Q: The target is the phage gp6-like head-tail connector protein from Lactobacillaceae.

Target sequence: MAETQTDLQRLKNSLRVPDSITEDDAQLQNYLDAAKEYLSNTIDDQDRLSTERAKLVMFSIAELLYQNRGNQKVMKDFPYTLRVLINSLKY

Starting minibinder: NMSPSALAKKLKKYKSMKKELMSSPDEIIEQAIKDDPDATDEQISGARSLLMSMIKKMLRNVLNQ

Here is the predicted structure of the unmutated complex.
């Protein structure tokens, strides 16, 4: 039996959105896709993108987009802690 | 209502994630200090606290349904 959660399911869990409430799934998936694209373009070593640290960054970016109603300007000036975490994936 | 097998897999995932994530905060913050000589003690302390909070949230979410 498949027990692997999708990234969308993990994001919804982090936002405390029940799995049965699907009204925002497309929007939340768009936020995840934006976060994944950012990391793919920012981190040279693509093997690091599958780490739990990279997942932490991905979810944090998606949550930030959610809190800001999808305003992608937040991705041009991340909060300090998130920048530190992203930089830790570069080295 | 989780089967014993599903619970065991969830706990194994949690323990693996905890080992990977909880060993890194000091290393991450130490590198940030080196990368940003203008960072204040308050910025560094706040970043450490928030990083720990983010990691703990991610670990807790593994245990949620």
């Amino acid at each position: 039996m498949a027990e692997t959660q999708t990234d969308l399911q993990r994001l919804k869990n982090s936002l405390r959105v029940p799995d049965s409430i699907t009204e925002d799934d497309a929007q939340l998936q768009n936020y995840l896709d934006a976060a994944k694209e950012y990391l793919s373009n920012t981190i040279d070593d693509q093997d690091r993108l599958s780490t739990e640290r990279a997942k932490l960054v991905m979810f944090s970016i998606a949550e930030l987009l959610y809190q800001n109603r999808g305003n992608q300007k937040v991705m041009k000036d991340f909060p300090y802690t998130l920048r530190v975490l992203i930089n830790s994936l570069k080295y | 209502n989780m089967s014993p097998s599903a619970l065991a897999k969830k706990l194994k995932k949690y323990k693996s994630m905890k080992k990977e994530l909880m060993s890194s905060p000091d290393e991450i913050i130490e590198q940030a200090i080196k990368d940003d000589p203008d960072a204040t003690d308050e910025q560094i302390s706040g970043a450490r606290s928030l990083l720990m909070s983010m990691i703990k949230k991610m670990l807790r979410n593994v245990l949620n349904q």

A: All structures and effects discussed here are computed predictions, not measurements, and real binding may differ.

Q: The first round makes I28V in the starting design, our template. In the binder's first helix, Ile28 rests against the target's Arg53 and Ser88. What happens?

A: The predicted effect is strongly negative, and the binder no longer has a reliable placement on the target. Valine is only one carbon smaller, which suggests that the full reach of isoleucine matters here.

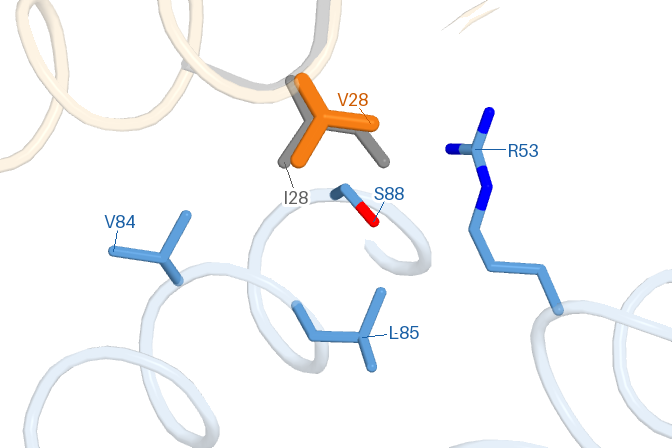
I28V is overlaid on the template's pose, with the old side chain gray, the new one orange, and target Arg53, Val84, Leu85 and Ser88 blue. Only one of the repeated predictions is pictured each time, with dashes for its possible hydrogen bonds; the text counts only contacts that most of the models share.

Q: Glu20, in the same helix, lies against target Glu52 and hydrogen bonds to its backbone. What does E20Y do?

A: It has a large negative predicted effect, with no trustworthy bound arrangement. A carboxylate is a good acceptor for a backbone NH, and the bulky tyrosine probably cannot put its hydroxyl in the same place.

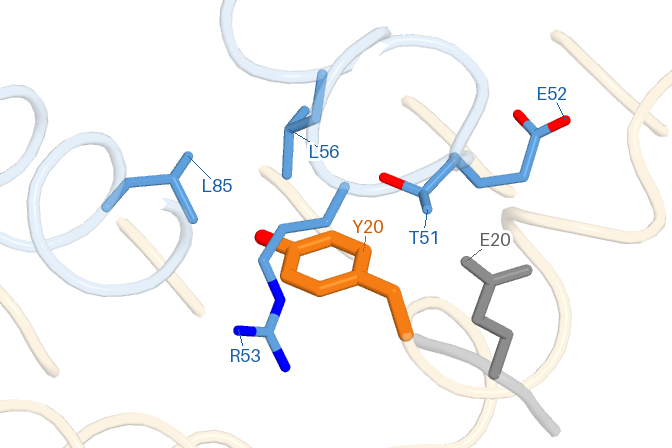
E20Y is laid onto the template's pose beside target Thr51, Glu52 and Arg53.

Q: Gln43, in the binder's second helix, only grazes target Tyr80. How about Q43E?

A: The predicted effect is neutral, and the template keeps glutamine. Glutamate brushes Tyr80 just as lightly, so the added charge seems to find little to gain or disturb.

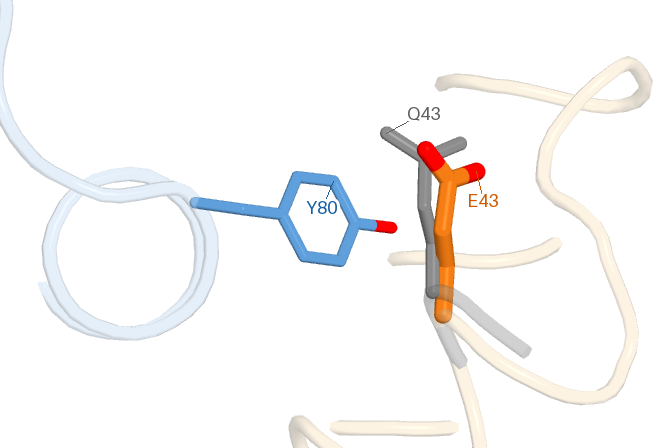
Q43E is shown next to target Tyr80.

Q: The next round pairs L21E with L51R. Leu21 in the first helix contacts target Glu52, while Leu51 in the second meets target Leu85. What is the result?

A: Together they have a strongly negative predicted effect, leaving the binding mode uncertain. Glutamate at 21 may be repelled by Glu52, and arginine at 51 would bring a charge against a hydrophobic side chain. Either or both could be responsible.

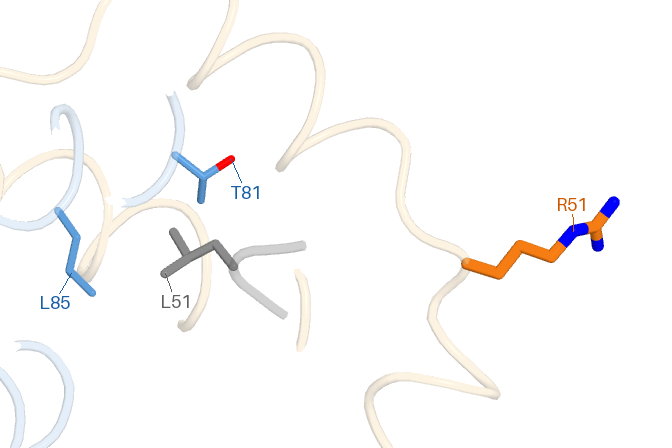
L51R is overlaid on the template's pose near target Thr81 and Leu85.

Q: Met54, in the second helix, leans on target Leu56. How does M54F fare?

A: The predicted effect is negative by a wide margin, and no dependable contacts can be read from the model. Phenylalanine is still hydrophobic, but its broad, rigid ring may not fit a space that takes a slender, flexible chain.

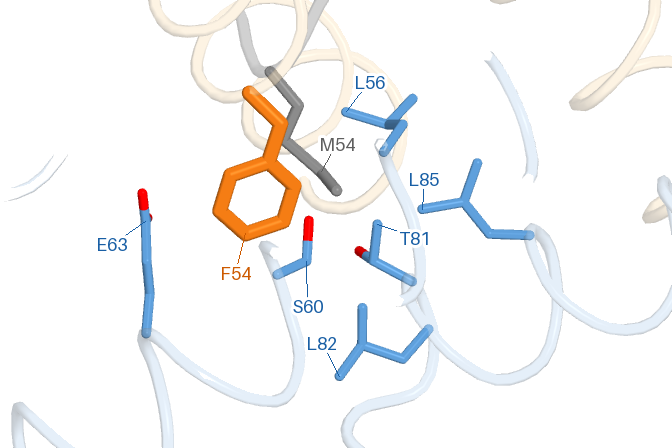
M54F is shown among target Leu56, Ser60, Glu63, Thr81 and Leu85.

Q: Further along that helix, Asn61 touches target Asn13 and Ser14, hydrogen bonding to Ser14 and, through backbone, to Asn13. What about N61S?

A: Its predicted effect is negative. Serine only skims target Arg10 and Asn13, the hydrogen bonds disappear, and binder Met54 loses its contact with Leu56. Serine is probably too short to span the gap that the amide bridges.

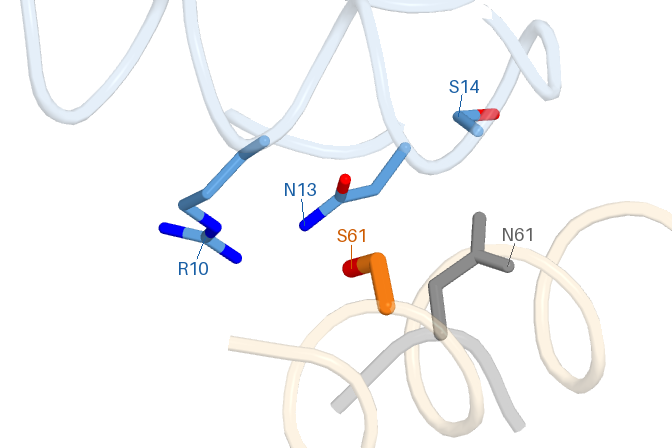
N61S appears with target Arg10, Asn13 and Ser14.

Q: E20K changes the glutamate that bonds to the backbone of target Glu52. What follows?

A: A strongly negative predicted effect, with no settled position for the binder. A positive charge near Glu52 might look attractive, but lysine cannot accept a hydrogen bond from the backbone, and that bond seems to count for more.

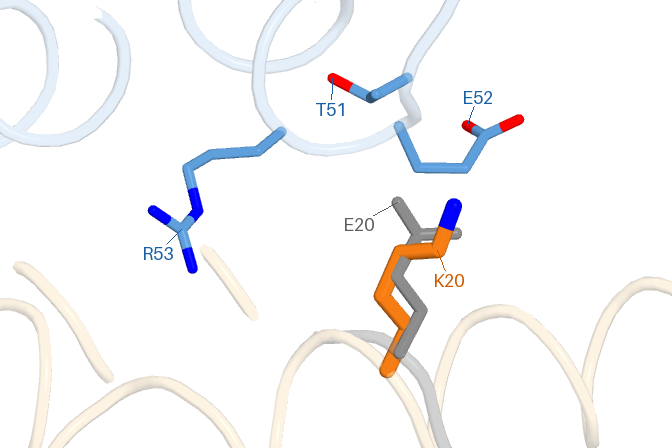
E20K is set onto the template's pose by target Thr51, Glu52 and Arg53.

Q: Met58, in the second helix, nestles against target Glu52, Lys55 and Leu56. What does M58K bring?

A: Here the predicted effect is very negative, and the complex cannot be modelled with confidence. Lysine likely trades a nonpolar contact for a charge that sits poorly beside Leu56 and the positive Lys55.

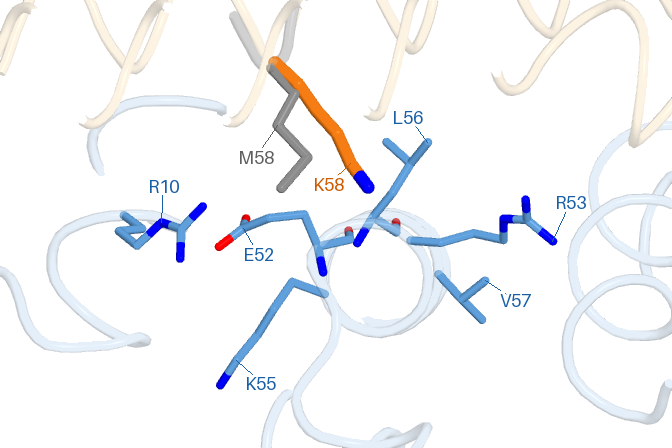
M58K is overlaid on the template's pose among target Arg10, Glu52, Lys55 and Leu56.

Q: And E20I, which puts a hydrophobic residue where Glu20 touches and bonds to target Glu52?

A: The mutation has a large negative predicted effect, without a credible docking. Isoleucine could offer packing, but its side chain cannot hydrogen bond, which again points to the carboxylate.

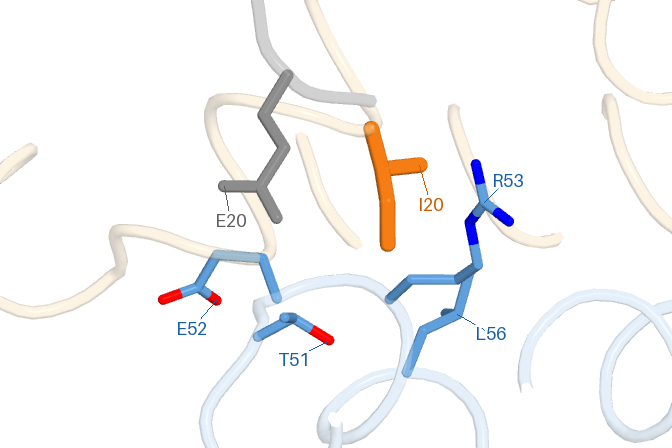
E20I is laid onto the template's pose near target Thr51, Glu52, Arg53 and Leu56.

Q: M58R replaces the methionine lying against target Glu52, Lys55 and Leu56. How does arginine do?

A: The predicted effect is negative, though less so than with lysine. Arg58 keeps contact with Lys55 and Leu56 and forms a salt bridge with Glu52, but its charge lands near the target's Arg10 and Lys55. That repulsion plausibly outweighs the new bridge.

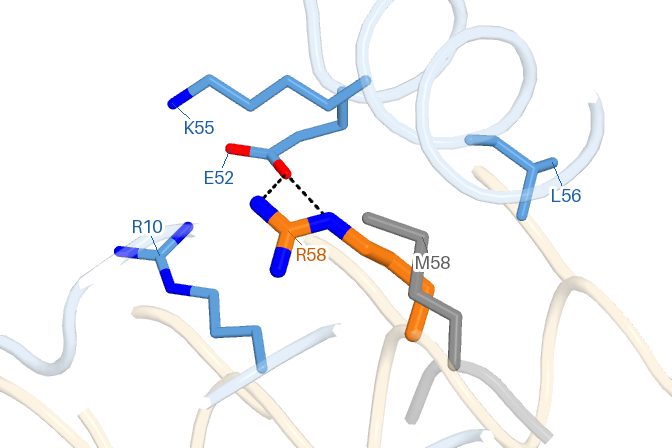
M58R is shown with target Arg10, Glu52, Lys55 and Leu56.

Q: Asp36, in the binder's connecting loop, and Ile44, in its second helix, each make only glancing contact with target Tyr80. What do D36I and I44V do together?

A: Their predicted effect is strongly negative, and the binder's placement becomes unreliable. Such faint contacts do not explain it. The binder's own loop or helix packing might suffer, but neither mutation is tested alone.

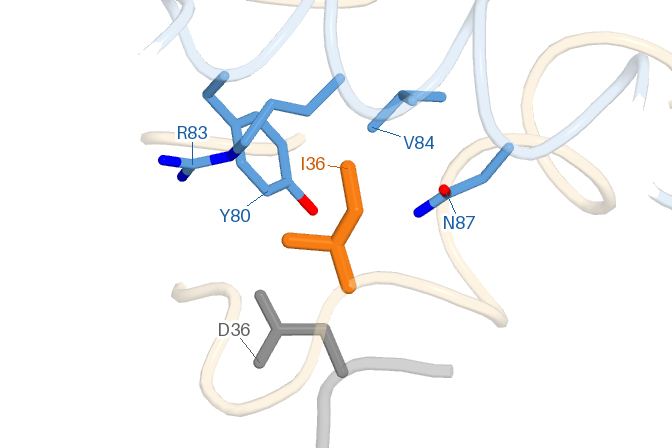
D36I is overlaid on the template's pose beside target Tyr80, Arg83, Val84 and Asn87.

Q: K9G and E20R both fall in the first helix. Lys9 scarcely reaches target Glu3, and Glu20 has its bond to the Glu52 backbone. What is the outcome?

A: The pair has a very negative predicted effect, with no convincing bound structure. Glycine may loosen the helix, and arginine cannot stand in as an acceptor. Losing Glu20 could be enough, judging by the single mutations there, but the share of K9G is unknown.

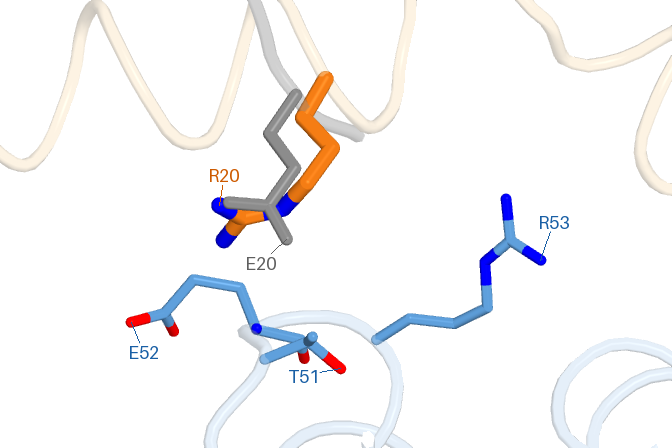
E20R is placed on the template's pose with target Thr51, Glu52 and Arg53.

Q: Gln65, at the binder's C-terminal tip, lightly brushes target Asn13. What comes of Q65T?

A: The predicted effect is positive, and this variant becomes the template. Thr65 settles against target Gln5. Its compact, branched side chain may be easier to hold in place than a long glutamine at a loose chain end.

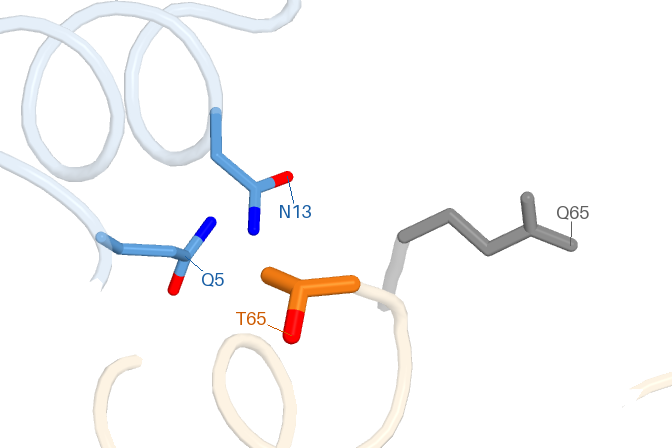
Q65T is shown with target Gln5 and Asn13.

Q: On this new template, Glu20 still touches target Glu52 and bonds to its backbone. What does E20K do here?

A: Once more the predicted effect is strongly negative, and no reliable complex emerges. The contact made by Thr65 apparently cannot make up for losing the acceptor at position 20.

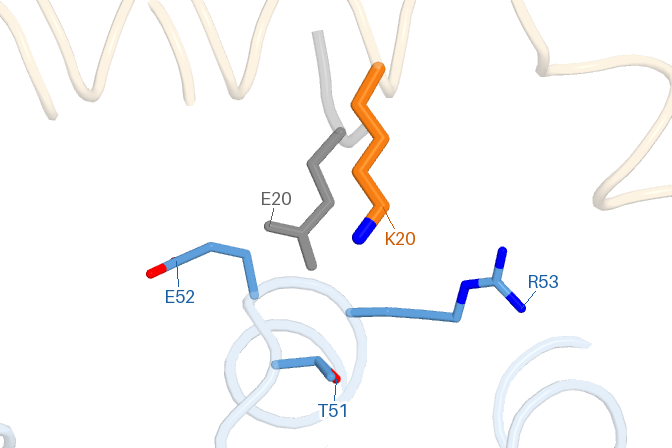
E20K is overlaid on this template's pose near target Thr51, Glu52 and Arg53.

Q: M54Q puts an amide where Met54 rests on target Leu56. How does that turn out?

A: It has a positive predicted effect and joins Q65T in the template. Gln54 keeps the Leu56 contact, adds one with target Phe59, and hydrogen bonds to target Ser14 and Glu63. Unlike phenylalanine, glutamine is about as slim and flexible as methionine, so it probably fits while its tip satisfies nearby polar groups.

Elsewhere, binder Gln31 now meets target Tyr91, and binder Ala39 and Ile44 meet Tyr80. In exchange, binder Ala47 eases away from Tyr80 and binder Lys57 stops hydrogen bonding to Ser14.

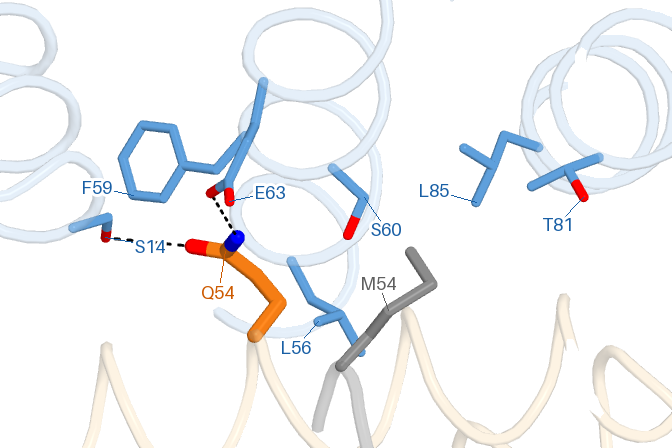
M54Q is shown among target Ser14, Leu56, Phe59 and Glu63.

Q: E42R and A47V come together in the second helix. Glu42 forms a salt bridge with target Lys76, and Ala47 now only grazes target Tyr80 and Thr81. What happens?

A: The predicted effect is positive, so both enter the template. Arg42 forms a salt bridge with target Asp77, though it sits near the like charge of Lys76. Val47 presses against target Tyr80, Thr81 and Val84, while binder Ile44 loses its packing against Tyr80. Valine plausibly fills space that alanine leaves empty, but the gain cannot be assigned to either mutation alone.

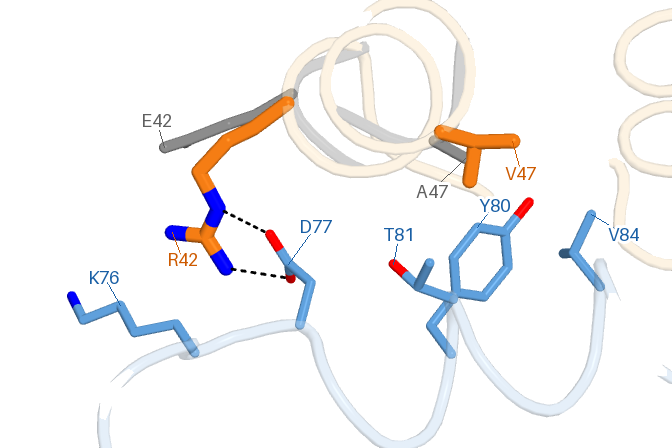
A47V and E42R are shown with target Lys76, Asp77, Tyr80, Thr81 and Val84.

Q: Which design is best overall?

A: The one carrying E42R, A47V, M54Q and Q65T. It is predicted to be far better than the start, and its interface is modelled with confidence.

Final sequence: NMSPSALAKKLKKYKSMKKELMSSPDEIIEQAIKDDPDATDRQISGVRSLLMSQIKKMLRNVLNT

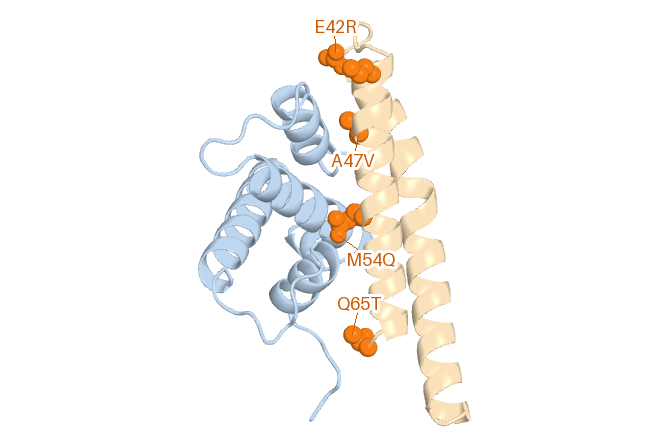
The whole final complex is shown with the target pale blue, the binder pale orange, and the side chains that differ from the start as orange spheres.

Q: What does this target want from a binder?

A: In the binder's first helix, the predictions favor glutamate at 20, bonding to the backbone of target Glu52 and Arg53, and isoleucine at 28 against target Ser88. They also favor nonpolar side chains along the target's helices: Met58 on Lys55, Leu56 and Phe59, and probably Leu21 and Leu51 around Leu56 and Val47 against Tyr80 and Val84, although those three are changed only in pairs.

Polar groups are favored where they reach partners, with glutamine at 54 bonding to target Ser14 and Glu63, and asparagine at 61 to target Gln5 and Asn13. A compact threonine suits position 65, and arginine at 42 is at least compatible with the patch around target Asp77.

The predictions argue against aromatic, aliphatic or positive replacements for Glu20, shorter side chains at 28 or 61, a rigid ring at 54, positive charge at 58, and charging 21 and 51 together. Even lightly touching residues such as Asp36 and Ile44 call for care, since changing both is predicted to be costly.